Fitting an antibody to the strands of an ApaG domain

The surface covered by this antibody is a stretch of beta strands on an ApaG domain-containing protein from Methylacidiphilum. Glutamates alternate with other residues along one strand, with aromatic rings and a basic patch nearby. Every structure and binding effect described here was computed, and none was measured.

Target sequence: MPQFLKKIDDVKVIIEHLEFERTKDPSSYYLYVCFYYISIVNLSPQTIVLKGRKWIVTNDLGEKMVIEGMGIVGAYPKLRLGEKFRYSSHHIFSRPSVAEGAYFGIDSEGFPIVVPIPKFSLLIPQQID

Starting antibody Fv: VH: EVQLVESGGGLIQPGGSLRLSCVVSGFDVGTYTMSWIRQAPGKGLEWVSVIKYGGDTYYADSVKGRFTISRDSSQNTLYLQMNSLRAEDTAVYYCARLSKRRDAWGQGTLVTVSS VL: DIQMTQSPSPLSASVGDRVTITCQASQDISNYLNWYQQKPGKAPKLLIHDASSLQAGVPSRFSGSGSGTDFTFTISSLQPEDIATYYCQQDDGYPYTFGGGTKVEIK

Residues are numbered sequentially along each chain, without an antibody numbering scheme. In the starting model, heavy-chain K52 paired with target E16, and heavy-chain Y53 lay against target L18 and F120. The third heavy-chain loop reached target E19, E21, F35 and Y37, while the light chain met target K84 and R86. A script chose the swaps, and each candidate was built on and compared with the current lead.

Candidate 1 combined heavy-chain Y32N with light-chain G93P. The tyrosine had grazed target L18, E19 and F20, and the glycine had brushed target R86. Predicted binding was improved, and this became the current lead. The asparagine kept the same faint contacts and the proline had no steady partner, but the pose shifted. Heavy-chain Y53 gained target F20, and heavy-chain R101 formed a salt bridge with target E19, while heavy-chain K52 lost its bridge to target E16. The benefit may have come from this reseating, though neither swap can be credited alone.

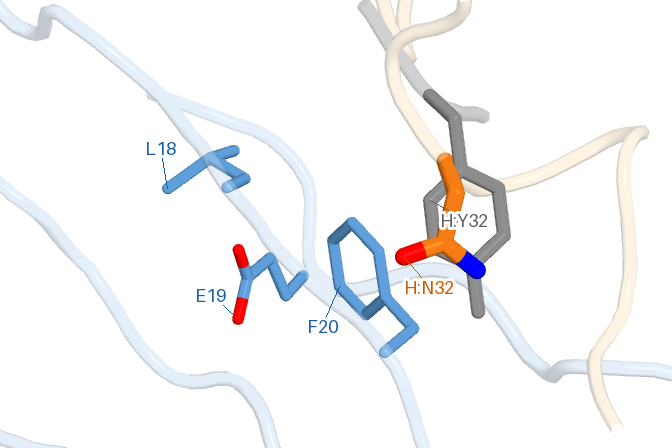
Heavy-chain Y32N beside target L18, E19 and F20, with the old side chain in gray, the new one in orange and target residues in blue. In every panel, a dashed line is a polar contact in that particular model; only those that persist from model to model count as bonds in the text.

Candidate 2 tried heavy-chain Y53L/R101V. The tyrosine had rested on target H17, L18 and F20, while the arginine bridged to target E19 and E21 and lay against F35. Predicted binding was far weaker. No reliable pose emerged, so the new contacts could not be read. Shrinking two well-engaged side chains probably removed too much contact at once.

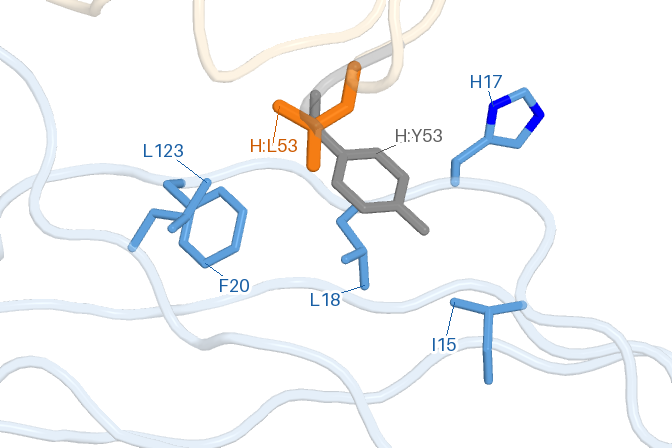
Heavy-chain Y53L with target I15, H17, L18, F20 and L123.

Candidate 3 paired heavy-chain T33Y with light-chain Y32D. The threonine had only skimmed target H17 and L18, whereas the tyrosine hydrogen-bonded to target S39 and pressed against K84 and R86. Predicted affinity was much lower, and the model could not place the antibody with confidence. Aspartate might seem suited to that basic patch, but it lacks a ring's reach and surface. The added heavy-chain bulk may also have fitted poorly.

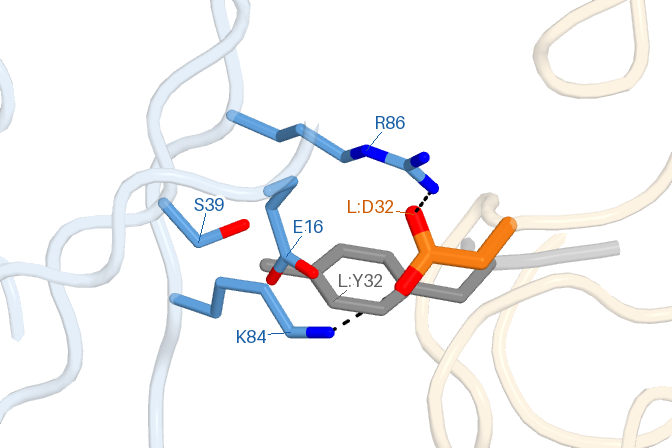
Light-chain Y32D with target E16, S39, K84 and R86.

Candidate 4 carried light-chain S30P/D91Y. The serine had lightly touched target K84, and the aspartate held target R86 through a salt bridge and a backbone hydrogen bond. The pair was predicted to impair binding severely, leaving no dependable pose. Tyrosine cannot replace that charge pairing, and proline may have distorted its own loop.

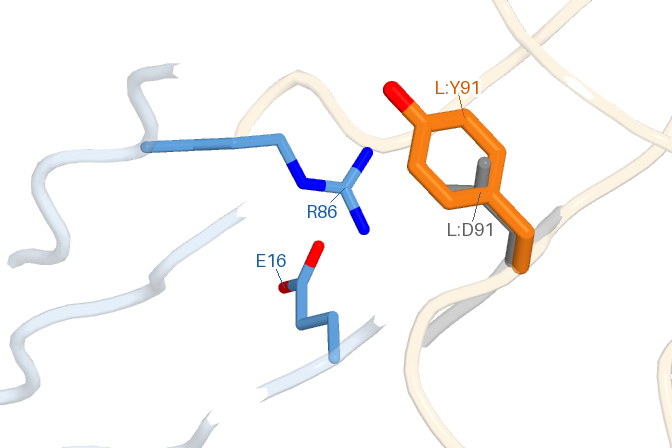
Light-chain D91Y, laid onto the earlier design's pose, with target E16 and R86.

Candidate 5 introduced heavy-chain F27E/R102S. The phenylalanine had been in marginal contact with target I128, and the arginine paired with target E21 while sitting near the like-charged K24. Predicted binding was sharply reduced, and the placement became uncertain. Trading a positive charge for a negative one plausibly hurt against a glutamate-rich strand.

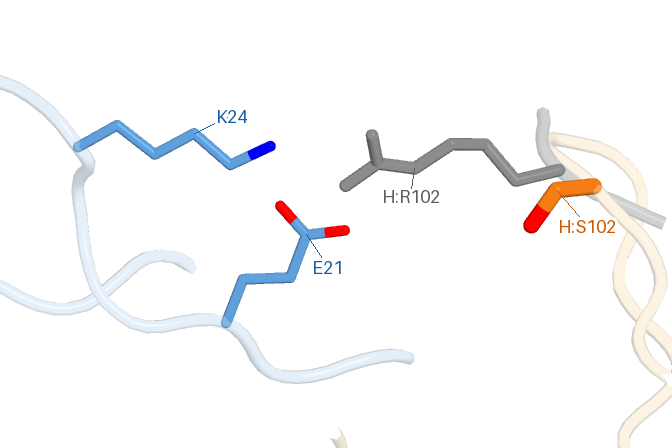
Heavy-chain R102S with target E21 and K24.

Candidate 6 made two conservative swaps, heavy-chain D28N and light-chain D50E. The heavy-chain aspartate had nestled against target P125 and Q126, hydrogen-bonding to the latter, and the light-chain one had a salt bridge to target R86. Predicted affinity was far lower, with no trustworthy pose. The earlier contacts do not explain so large a drop from such modest changes.

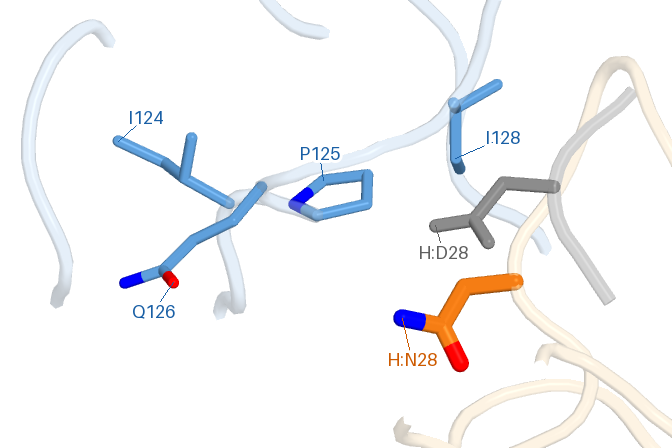
Heavy-chain D28N with target I124, P125, Q126 and I128.

Candidate 7 brought in heavy-chain S99G/R101G. The serine had hydrogen-bonded to target E19, and the arginine had engaged target E19, E21 and F35. Much weaker binding was predicted, and the complex had no convincing arrangement. Glycines offer no side chains for those contacts and probably made the loop floppier too.

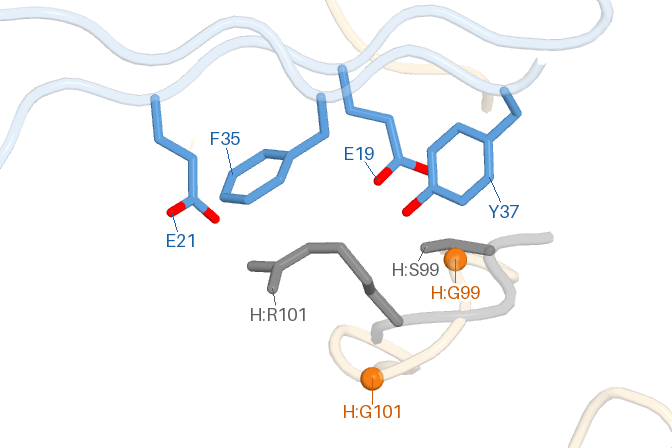
Heavy-chain S99G/R101G with target E19, E21, F35 and Y37.

Candidate 8 joined heavy-chain T33W to light-chain S30D. Both old residues had been at the fringe of contact, the threonine near target H17 and L18 and the serine near target K84. Predicted binding was reduced. The tryptophan lay against target E16 and H17, while the aspartate found no lasting partner. Added contact was evidently not enough, perhaps because a large ring sits awkwardly there.

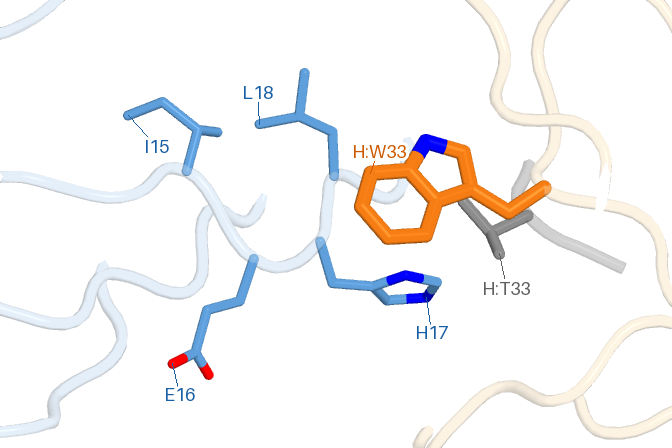
Heavy-chain T33W with target I15, E16, H17 and L18.

Candidate 9 tested heavy-chain G26Y/R101K. The glycine had brushed target I128 and D129, and the arginine had spanned target E19, E21 and F35. Predicted affinity was lower. The tyrosine made only glancing contacts, and the lysine merely grazed target Y37 and S88. This suggests that positive charge could not substitute for a flat group able to lie against target F35.

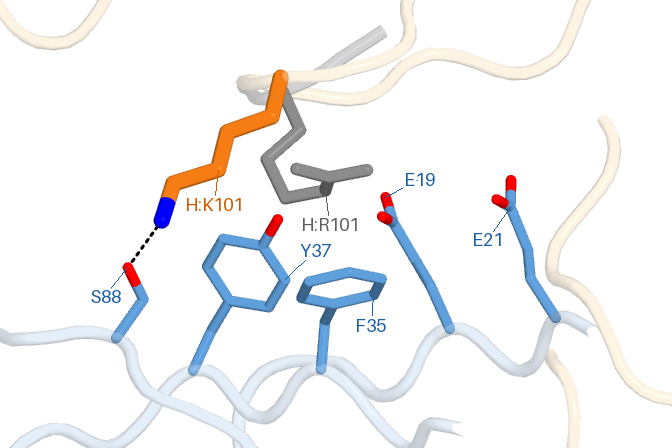
Heavy-chain R101K with target E19, E21, F35, Y37 and S88.

Candidate 10 combined heavy-chain R101V, replacing the same arginine at target E19, E21 and F35, with light-chain Y94T, whose tyrosine had no steady partner. These swaps were predicted to impair binding. The valine just reached target E19 and Y37, the threonine stayed unengaged, and heavy-chain N76 lost contact with target I128. Valine was probably too short and too nonpolar for this mixed aromatic and acidic spot.

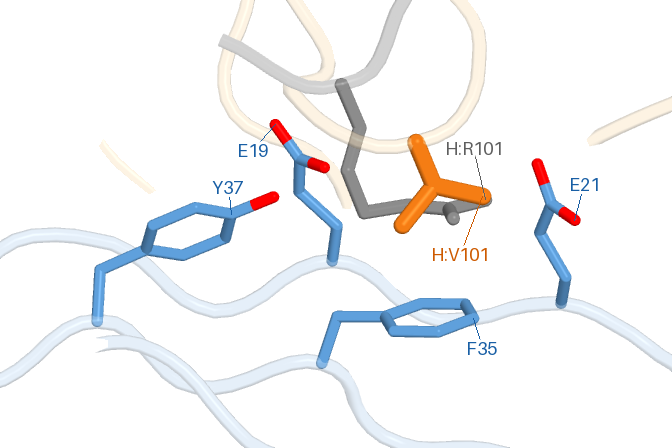
Heavy-chain R101V with target E19, E21, F35 and Y37.

Candidate 11 used heavy-chain K100D/R102H. The lysine had leaned on target Y37, close to the like-charged R86, and the arginine had paired with target E21. Predicted binding was far weaker, and no pose could be trusted. Any relief of repulsion was perhaps outweighed by losing that packing and making the loop more negative beside the target's glutamates.

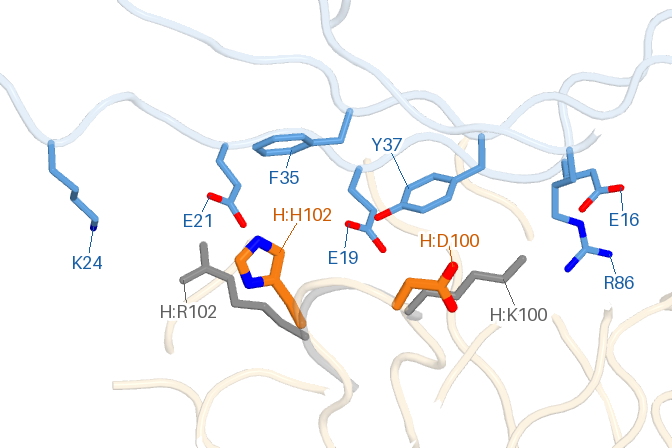
Heavy-chain K100D/R102H with target E16, E19, E21, K24, F35, Y37 and R86.

Candidate 12 featured heavy-chain Y53S/R101H. The tyrosine had covered target H17, L18 and F20, and the arginine had met target E19, E21 and F35. Predicted binding was greatly reduced, without a settled pose. Serine would leave most of the ring's footprint empty, although this pair alone could not show which swap was responsible.

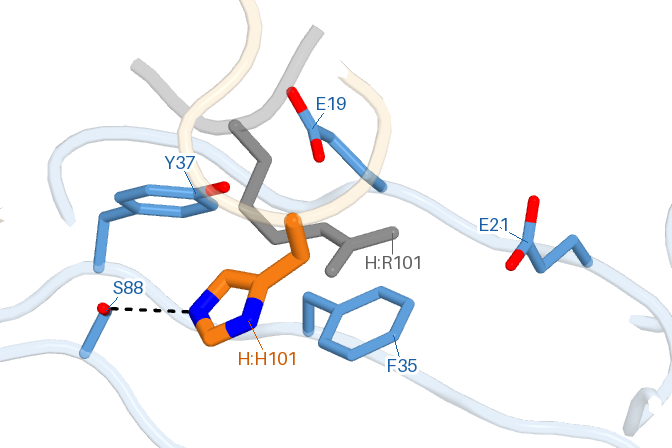
Heavy-chain R101H with target E19, E21, F35, Y37 and S88.

Candidate 13 explored heavy-chain F27V/Y53F. The phenylalanine had skimmed target I128, and the tyrosine had rested on target H17, L18 and F20. Predicted binding was weaker. The valine had no steady contact, and the new ring lay along target I15 through L18, leaving F20. Heavy-chain D28 lost its hydrogen bond to the target Q126 backbone, and heavy-chain R102 its bridge to target E21. Either swap may have unsettled the loops.

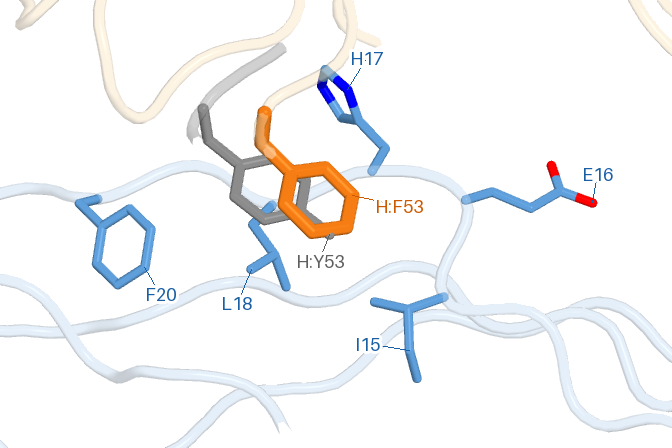
Heavy-chain Y53F with target I15, E16, H17, L18 and F20.

Candidate 14 held heavy-chain T33L/R101H. The threonine had been just within reach of target H17 and L18, and the arginine had bridged target E19 and E21 beside F35. Predicted affinity was higher, so both swaps entered the current lead. The leucine settled against target H17, and the histidine lay on target F35 and Y37 and hydrogen-bonded to S88. Heavy-chain R97 picked up target E21, heavy-chain N32 met target E19, and heavy-chain T31 made a backbone hydrogen bond with target F20. A flat, polar ring apparently suited this spot, with another arginine supplying charge. The same histidine appeared in candidate 12, so its accompanying swap evidently mattered.

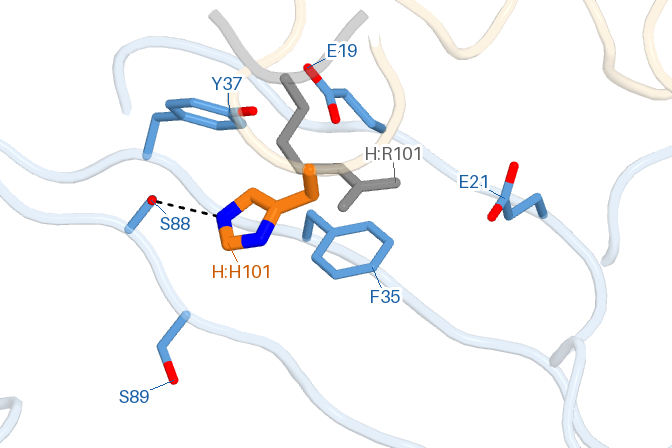
Heavy-chain R101H with target E19, E21, F35, Y37, S88 and S89.

Candidate 15 applied heavy-chain F27M/K52N. In the current lead, the phenylalanine grazed target Q127, and the lysine held target E16 by a salt bridge and a hydrogen bond to its backbone. Predicted binding was far stronger, and both swaps were kept. The methionine had no steady contact, while the asparagine fitted against target E16 and hydrogen-bonded to it. The pose shifted, and heavy-chain T31 exchanged its backbone bond with target F20 for hydrogen bonds and packing at L18. Heavy-chain D28 lost its bond to the target Q126 backbone, and heavy-chain N32 its packing on target E19. The shorter asparagine may have let the loops fit the strand more closely, but its effect was not isolated.

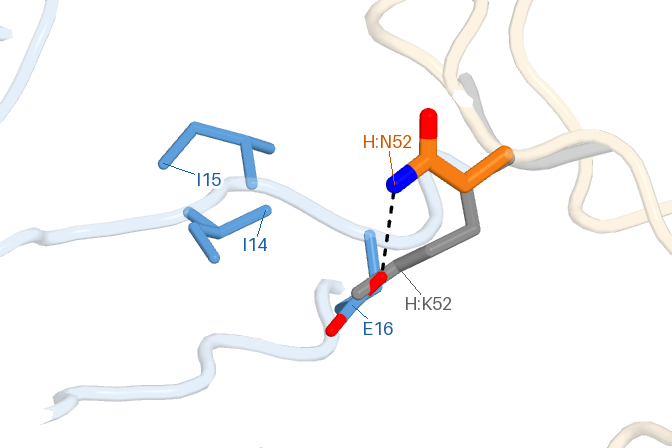
Heavy-chain K52N, with the old binder laid onto the new pose, beside target I14, I15 and E16.

Candidate 15 was the best design overall, with a confidently modelled interface and far stronger predicted binding than the start. It carried heavy-chain F27M/Y32N/T33L/K52N/R101H and light-chain G93P.

Final antibody Fv: VH: EVQLVESGGGLIQPGGSLRLSCVVSGMDVGTNLMSWIRQAPGKGLEWVSVINYGGDTYYADSVKGRFTISRDSSQNTLYLQMNSLRAEDTAVYYCARLSKHRDAWGQGTLVTVSS VL: DIQMTQSPSPLSASVGDRVTITCQASQDISNYLNWYQQKPGKAPKLLIHDASSLQAGVPSRFSGSGSGTDFTFTISSLQPEDIATYYCQQDDPYPYTFGGGTKVEIK

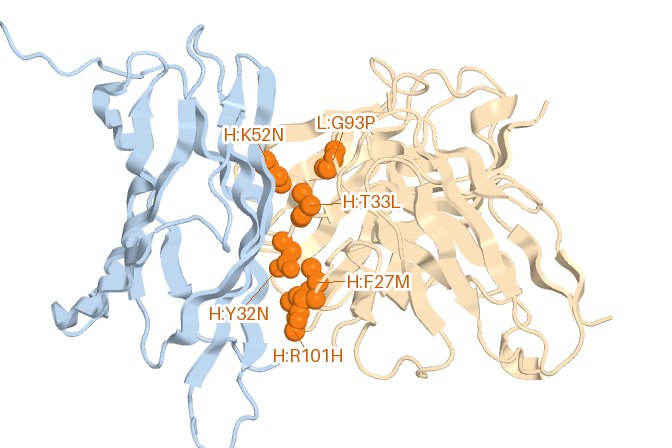
The whole final complex, with the target in pale blue, the binder in pale orange and side chains that differ from the start as orange spheres.

The predictions favor a binder that follows target E16 through E21 closely, using backbone hydrogen bonds as well as side chains. In the final model, heavy-chain T31 and N32 bonded to the target L18 backbone, and heavy-chain L33 supplied moderate hydrophobic bulk against target H17. Heavy-chain N52 gave target E16 a short polar partner, and heavy-chain Y53 covered target I15, L18 and F120. Further along, the models favor a flat, polar side chain such as heavy-chain H101 against target F35, with heavy-chain R97 and S99 meeting target E19 and heavy-chain R102 meeting target E21. For target R86 and K84, they favor light-chain D91 and D92, supported by light-chain Y32.

Because swaps came in pairs, the cautions are tentative. The predictions disfavor large aromatics at heavy-chain position 33, replacing heavy-chain Y53, and lysine, valine or glycine at heavy-chain position 101. They also disfavor removing the positive charges at heavy-chain positions 100 and 102, or disturbing the light-chain residues around target R86.